The binder, a 75-residue minibinder, covered a mostly helical surface of the tRNA methyltransferase TrmJ from Candidatus Cloacimonadota. Nonpolar side chains there were mixed with polar and charged ones, and the site extended onto adjoining loop residues.

Target sequence: MAADLSRISIILVEPIYEGNVGAIARILNNFCFSDLRIVGSIPKKNDFYLAMHSKEILENAKLFDTLEDALVDLDRVIAFSRRKGKHKPVDLSPMQMASYVHDLPQFKIGLVFGRETYGLTNDEADLCPLRCHFSANPAFPSINLAQAVALACYEIRSLPQRVDEDMGRKMTDAVSKEELRKIHGYLYGVLQDINYFSERETTNWENFLRKVLVRMNPNKEMVYRLRQMFNRIHVLVTGKGKSYD

Starting binder sequence: DAALDNGLRFFADEEDRRYVRRIFRYQAEGDEERARREARKLMRRLLRRYGPYESRKYFVQLLGSGADVVLPFIN

The predicted pose of the binder on its target:
């Protein structure tokens, strides 16, 4: 079965060079991706370089003021780093990223690429629980923005041809983004109520729990069991239960 | 020449790099037929060393760096 590529959004955060945006539009058109999103503006258009086959991709591109706005309708988000970050570990290999996308066919998934110069800010990276990295050559640890997009699209597009039909486990019963937000808030709230961590650790634990949940992709039964476990902990420490709401 | 430098980053073998330079040169000159011939020779060299999937990844990189002439070889 051919992959449904219309559910995959390519998100460029404040791209600087028009040549990269033009090349990306051509890549998306050639690989049959259709949802291009840009945080900020499209840099200086050169109509000659943007001609013909990529024109519709750029004309239909959605512009957003912030990364948060660009992610609102997406169920899962993967950020791409052109360099391996010291304090922001890589979660997915390129093959694991492609498998993740294919395992969740019911979801709209965003692939986020940062600025050519410095990538994503810390605040922007915190919006993206999962990270993937491409390396070109050990002597050159970073690659060009358009090359990164091309590789990501190719990995996703090529995966069904490389593996047997039963490769990967379809997670069609994974809970919605809204249910994920709810269980995340509950687990975090229980840890907060029992004074599990200090105020200075708040963001670290909040982000860690979110990452765990989006990697797990729990179904309703798993959510129920996590809720029961944490409610019992809450009872043991505080003497009373915590409402799930 | 930023495009050529980006395309070369994936290639360590000096003969492969010569093919990449010729591909970009002929493409810039508008000689797509010669650019395509050099691309075919490079792909043949890559296929001798790698499987089809990995060989096409090298060309996906060239496409990403602006070598549009290589697109037919990625299928």
């Amino acid at each position: 079965m051919a992959a449904d590529l219309s559910r995959i959004s390519i998100i460029l955060v404040e791209p600087i060079y028009e040549g990269n945006v033009g090349a990306i539009a051509r890549i998306l058109n050639n690989f049959c991706f259709s949802d291009l999103r840009i945080v900020g503006s499209i840099p200086k258009k050169n109509d000659f370089y943007l001609a013909m086959h990529s024109k519709e991709i750029l004309e239909n591109a959605k512009l957003f003021d912030t990364l948060e706005d660009a992610l609102v309708d997406l169920d899962r988000v993967i950020a791409f780093s052109r360099r391996k970050g010291k304090h922001k570990p890589v979660d997915l290999s390129p093959m694991q990223m492609a498998s993740y996308v294919h395992d969740l066919p019911q979801f709209k998934i965003g692939l986020v690429f940062g600025r050519e110069t410095y990538g994503l800010t810390n605040d922007e990276a915190d919006l993206c629980p999962l990270r993937c990295h491409f390396s070109a050559n050990p002597a050159f640890p970073s690659i060009n923005l358009a090359q990164a997009v091309a590789l990501a699209c190719y990995e996703i597009r090529s995966l069904p041809q490389r593996v047997d039909e039963d490769m990967g486990r379809k997670m069609t019963d994974a809970v919605s983004k809204e249910e994920l937000r709810k269980i995340h808030g509950y687990l975090y709230g229980v840890l907060q109520d029992i004074n599990y961590f200090s105020e200075r650790e708040t963001t670290n634990w909040e982000n860690f729990l979110r990452k765990v949940l989006v990697r797990m992709n729990p179904n309703k039964e798993m959510v129920y069991r996590l809720r029961q476990m944490f409610n019992r902990i809450h009872v043991l420490v505080t003497g009373k239960g915590k409402s799930y709401d | 020449d930023a495009a050529l430098d980006n395309g070369l980053r994936f290639f360590a073998d000096e003969e492969d790099r010569r093919y990449v330079r010729r591909i970009f040169r002929y493409q810039a000159e508008g000689d797509e037929e010669r650019a395509r011939r050099e691309a075919r020779k490079l792909m043949r060299r890559l296929l001798r060393r790698y499987g089809p999937y990995e060989s096409r990844k090298y060309f996906v990189q060239l496409l990403g760096s602006g070598a549009d002439v290589v697109l037919p070889f990625i299928n």

All complexes were predicted, and each mutation's effect on binding was computed from those models rather than measured. Each mutant was compared with its parent, the best design up to that point.

At the start, binder helix 4 lay against the target helix bearing Q147, A150, L151, Y154 and E155. Binder helix 1 reached the target loop around F140, and helix 5 met target R26, N30, F31 and Y154.

With G64A, in helix 4, predicted affinity was higher. The glycine had only grazed its target neighbours, including I27, A146, Q147 and A150, whereas alanine rested against Q147. Binder L63 also gained a backbone hydrogen bond to target R26, while binder R9 lost one to target N137. The methyl group probably filled a small gap and may have steadied the helix. This mutant became the parent.

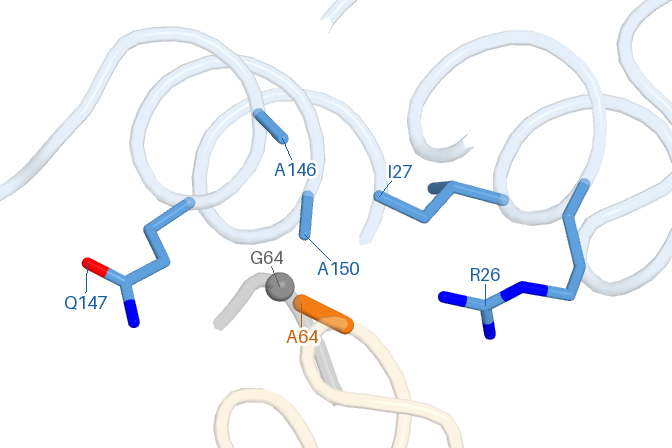
G64A beside target R26, I27, A146, Q147 and A150, with the old residue gray, the new one orange and target residues blue. Here and below, any dashes link polar atoms that lie close in one sampled model; the text follows the consensus of the predictions, so the two can differ.

Y53E, also in helix 4, left predicted affinity about the same. Tyrosine had touched target Y154 and E155 and hydrogen-bonded to the latter. Glutamate instead formed a hydrogen bond with Y154 and a salt bridge with target R162, apparently an even trade. The parent kept tyrosine.

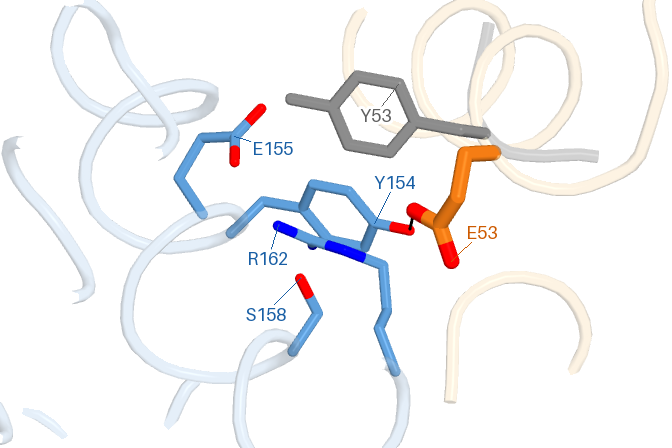
Y53E with target Y154, E155, S158 and R162.

The modelled interface improved with Q61A in helix 4. Glutamine had leaned on target Q147 and L151, while alanine hardly reached Q147. Lost contact does not explain a gain, though a polar amide may have been costly to bury here. The mutation was carried forward.

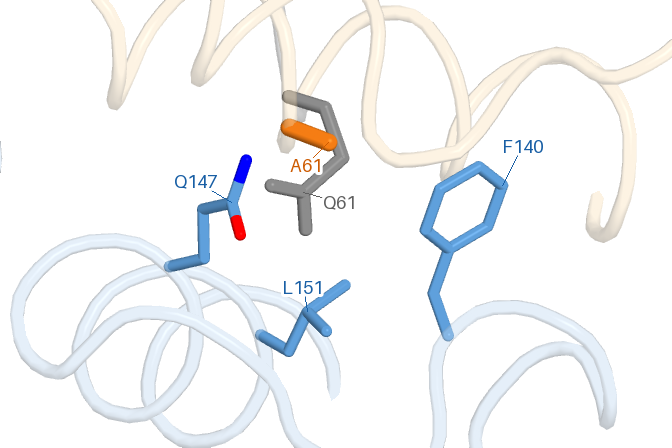
Q61A near target F140, Q147 and L151.

N6Y, in helix 1, was expected to reduce affinity sharply. A backbone hydrogen bond to target Q147 gave way to hydrogen bonds with target N20 and N144, plus packing against N144. The ring may have been too large to preserve the link to Q147, and the mutant was dropped.

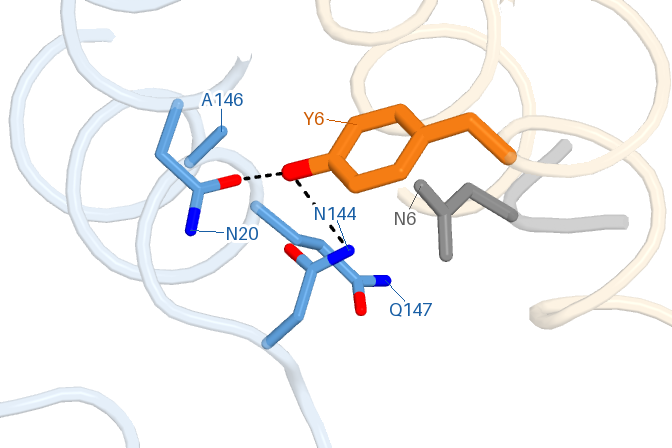
N6Y among target N20, N144, A146 and Q147.

F10I, a turn further along helix 1, was predicted to be advantageous. Phenylalanine had contacted target I143 and Q147, whereas isoleucine settled against target A136. Binder A61 and A64 gained contact with target Q147 and A146, respectively, although binder L71 left target N30. A smaller hydrophobic side chain may have let helix 4 sit closer. This became the new parent.

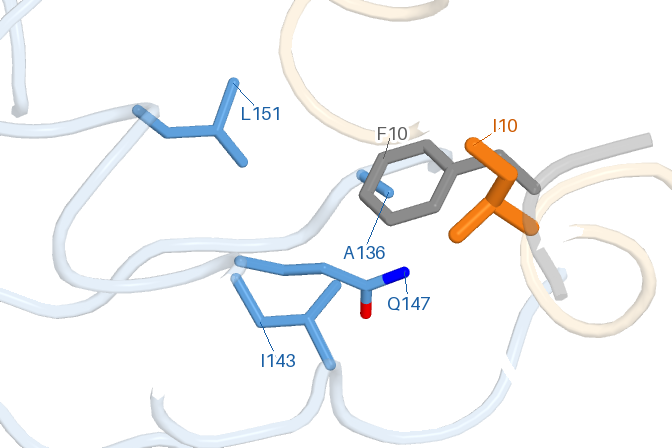
F10I with target A136, I143, Q147 and L151.

With A61N, the modelled interface deteriorated badly. Asparagine hydrogen-bonded to target Q147 where alanine had simply rested on it, and binder S65 lost its own hydrogen bond to that residue. Together with the earlier glutamine, this suggested that an amide fitted position 61 less well than a methyl group. Alanine stayed.

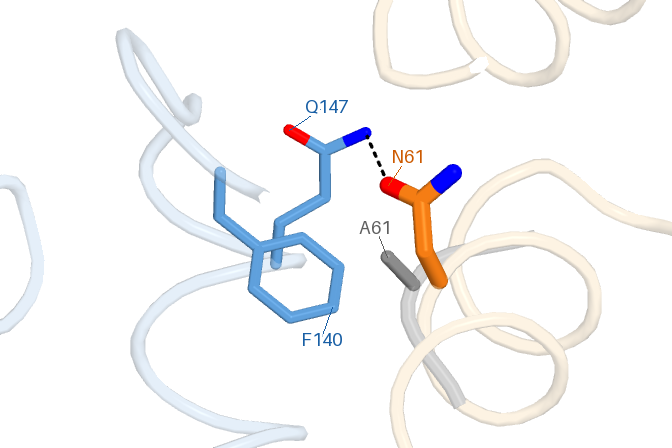
A61N beside target F140 and Q147.

Predicted affinity was lower for A64P. Proline kept alanine's contacts with target I27, A146 and Q147, adding A150 and a backbone hydrogen bond to R26, but the bond between binder S65 and target Q147 disappeared. Proline lacks the backbone NH that a helix uses, so local distortion may have outweighed the extra contact. The parent was unchanged.

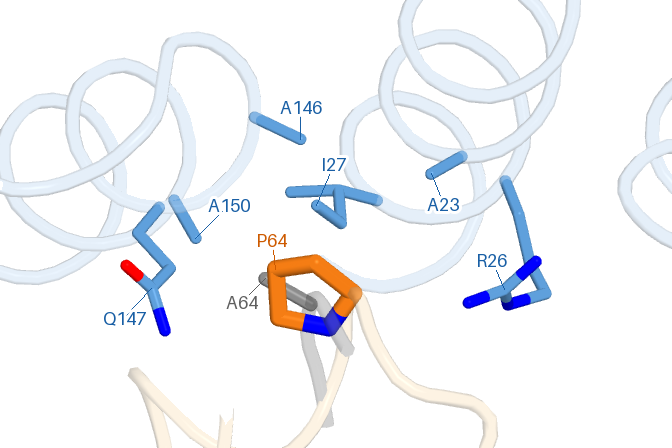
A64P among target A23, R26, I27, A146, Q147 and A150.

S65N, at the end of helix 4, was predicted to be severely damaging. Both residues hydrogen-bonded to target Q147, but with asparagine, binder N6 lost its backbone bond to Q147 and binder A64 parted from target I27. The longer side chain probably disturbed the fit nearby, and serine was retained.

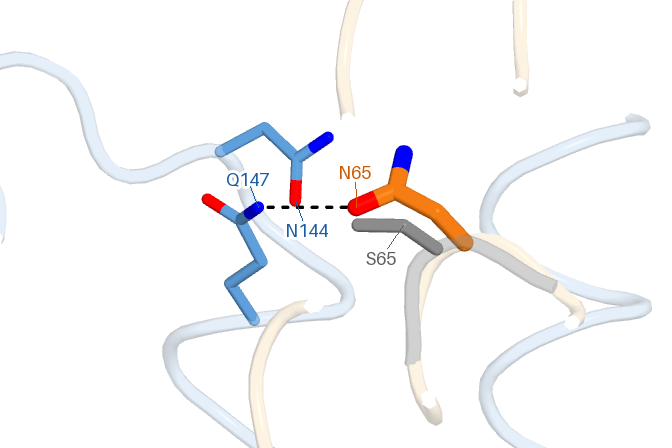
S65N with target N144 and Q147.

N6S was predicted to be tolerated, with no clear gain or loss. Serine preserved the backbone hydrogen bond to target Q147 that tyrosine had lost, suggesting that either small polar residue could support it. The parent kept asparagine.

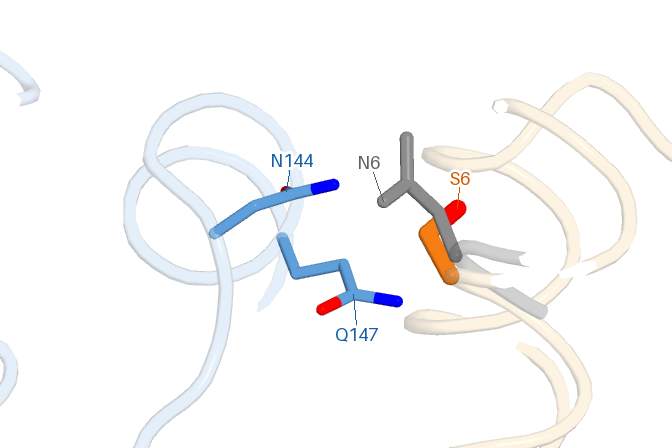
N6S next to target N144 and Q147.

L63M, in helix 4, made little difference to predicted affinity. Like leucine, methionine lay against target I27 and F31 and made a backbone hydrogen bond to target R26. Gains and losses elsewhere seemed to cancel, and the mutation was not adopted.

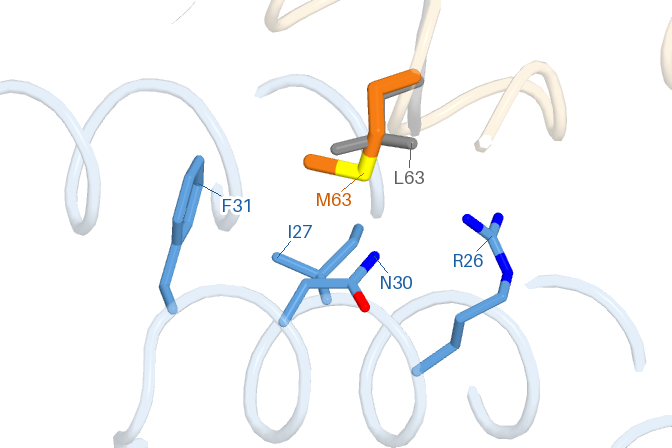
L63M with target R26, I27, N30 and F31.

The modelled interface was about as good with I10V as without it. Valine touched target F140 in place of A136, and binder K57 and Y58 also picked up contact with F140. The target loop appeared to accept either branched aliphatic residue. Isoleucine remained.

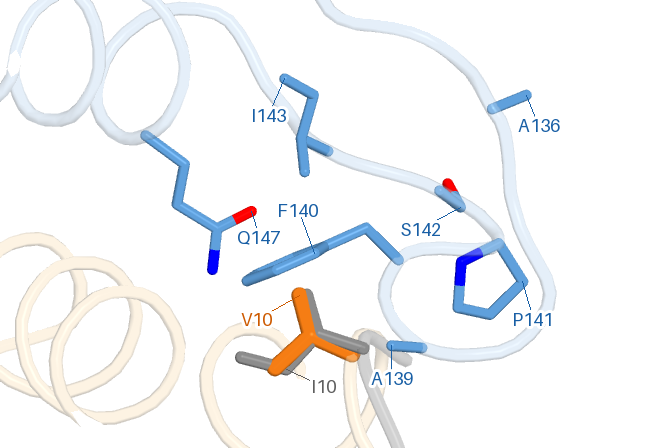
I10V near target A136, A139, F140, I143 and Q147.

For V60I, in helix 4, predicted affinity was much lower. Isoleucine met the same target residues as valine, namely F31, A150, L151 and Y154, but binder L63 lost contact with F31. This hydrophobic pocket may have had no room for another methyl group, and the mutant was discarded.

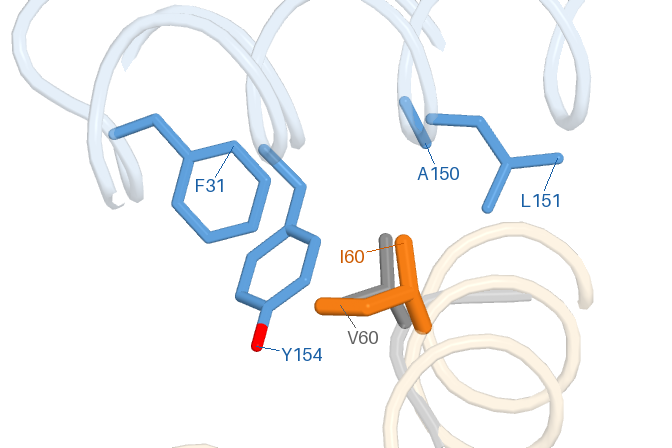
V60I among target F31, A150, L151 and Y154.

V60L was expected to reduce affinity greatly as well. Leucine missed target A150, while binder L63 came away from target I27 and F31, and binder K57 from target Y154. Both larger residues thus seemed to push neighbouring side chains off the surface, whatever their branching. Valine was kept.

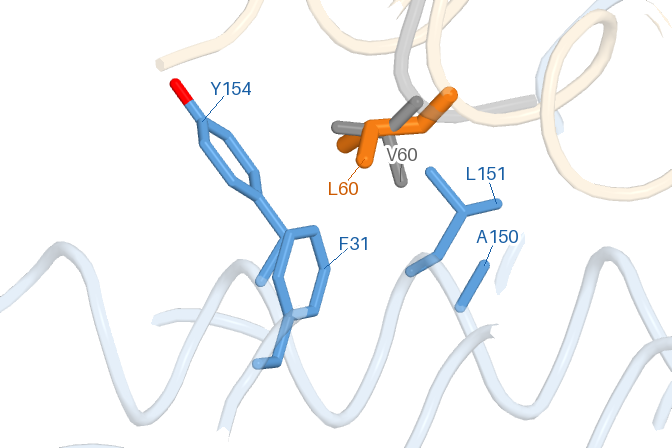
V60L with target F31, A150, L151 and Y154.

G66I, in the loop after helix 4, was predicted to be highly damaging. Glycine had only brushed target R26, and the mutant could not be placed reliably on the target, so contacts offered no explanation. The loop may have needed glycine's backbone freedom or small size. The parent kept it.

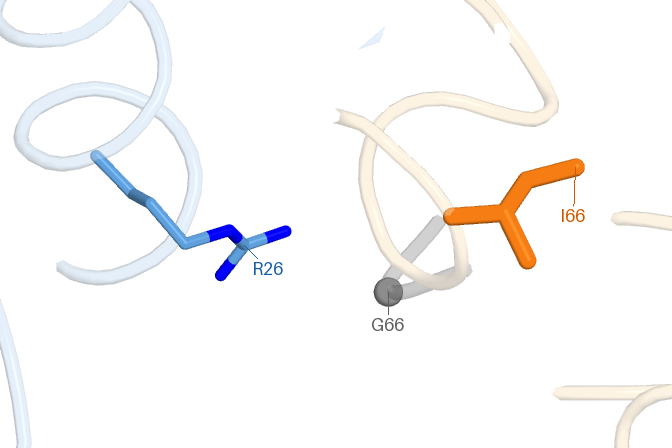
G66I near target R26, with the mutant superimposed on the parent's pose.

K57Y, in helix 4, made the modelled interface deteriorate markedly. Tyrosine retained lysine's contacts with target L151 and Y154, reached F140 and hydrogen-bonded to E155. However, binder I10 separated from target A136, and binder L63 from target I27. The ring's bulk, or the loss of positive charge near target E155, may have been responsible. Lysine stayed.

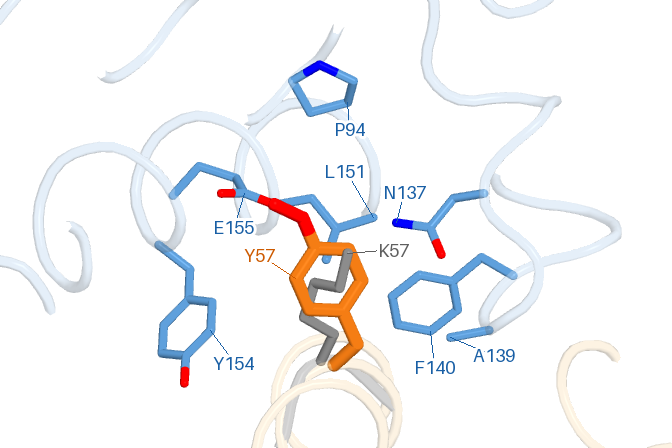
K57Y with target residues including F140, L151, Y154 and E155.

R56I, also in helix 4, gave far lower predicted affinity. Arginine had made only marginal contact with target Y154, and no dependable model of the mutant complex emerged. The contacts left this result unexplained, and the mutation was rejected.

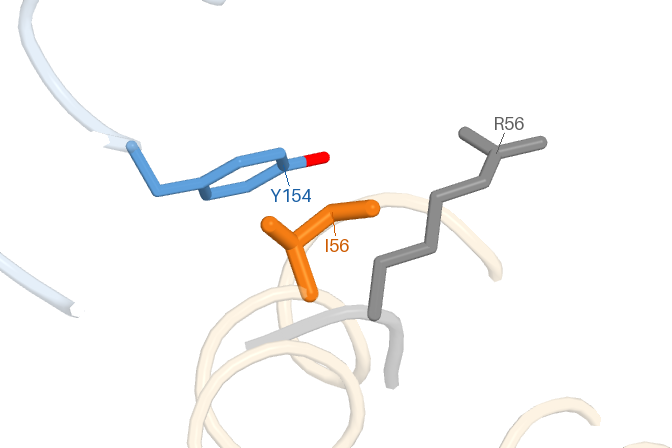
R56I near target Y154, with the mutant overlaid on the parent's pose.

The best design combined G64A, Q61A and F10I. Its interface was modelled with confidence, and its predicted affinity was far higher than that of the starting binder.

Final binder sequence: DAALDNGLRIFADEEDRRYVRRIFRYQAEGDEERARREARKLMRRLLRRYGPYESRKYFVALLASGADVVLPFIN

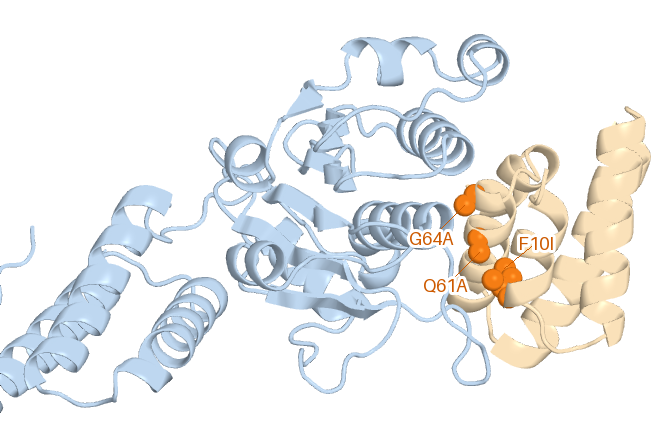
The final complex, with the target pale blue, the binder pale orange and the side chains changed by F10I, Q61A and G64A as orange spheres.

Overall, the predictions favored a closely seated helix 4 with compact side chains at its centre. Binder position 60 was best as valine against target F31, A150, L151 and Y154, and positions 61 and 64 as alanine against target Q147. That glutamine also took hydrogen bonds from binder S65 and from asparagine or serine at binder position 6. Isoleucine or valine suited binder position 10, and leucine or methionine suited position 63. Toward the edges, binder position 53 accepted tyrosine or glutamate, and binder D68, never varied, formed a salt bridge with target R26.

The models also favored keeping binder R56, K57 and G66, and avoiding larger residues at 60 and 65, amides at 61, proline at 64 and aromatic rings at 6, 10 and 57. Added contacts tended not to raise predicted affinity when they came at the expense of the hydrogen bonds around target Q147 or the packing on target I27 and F31.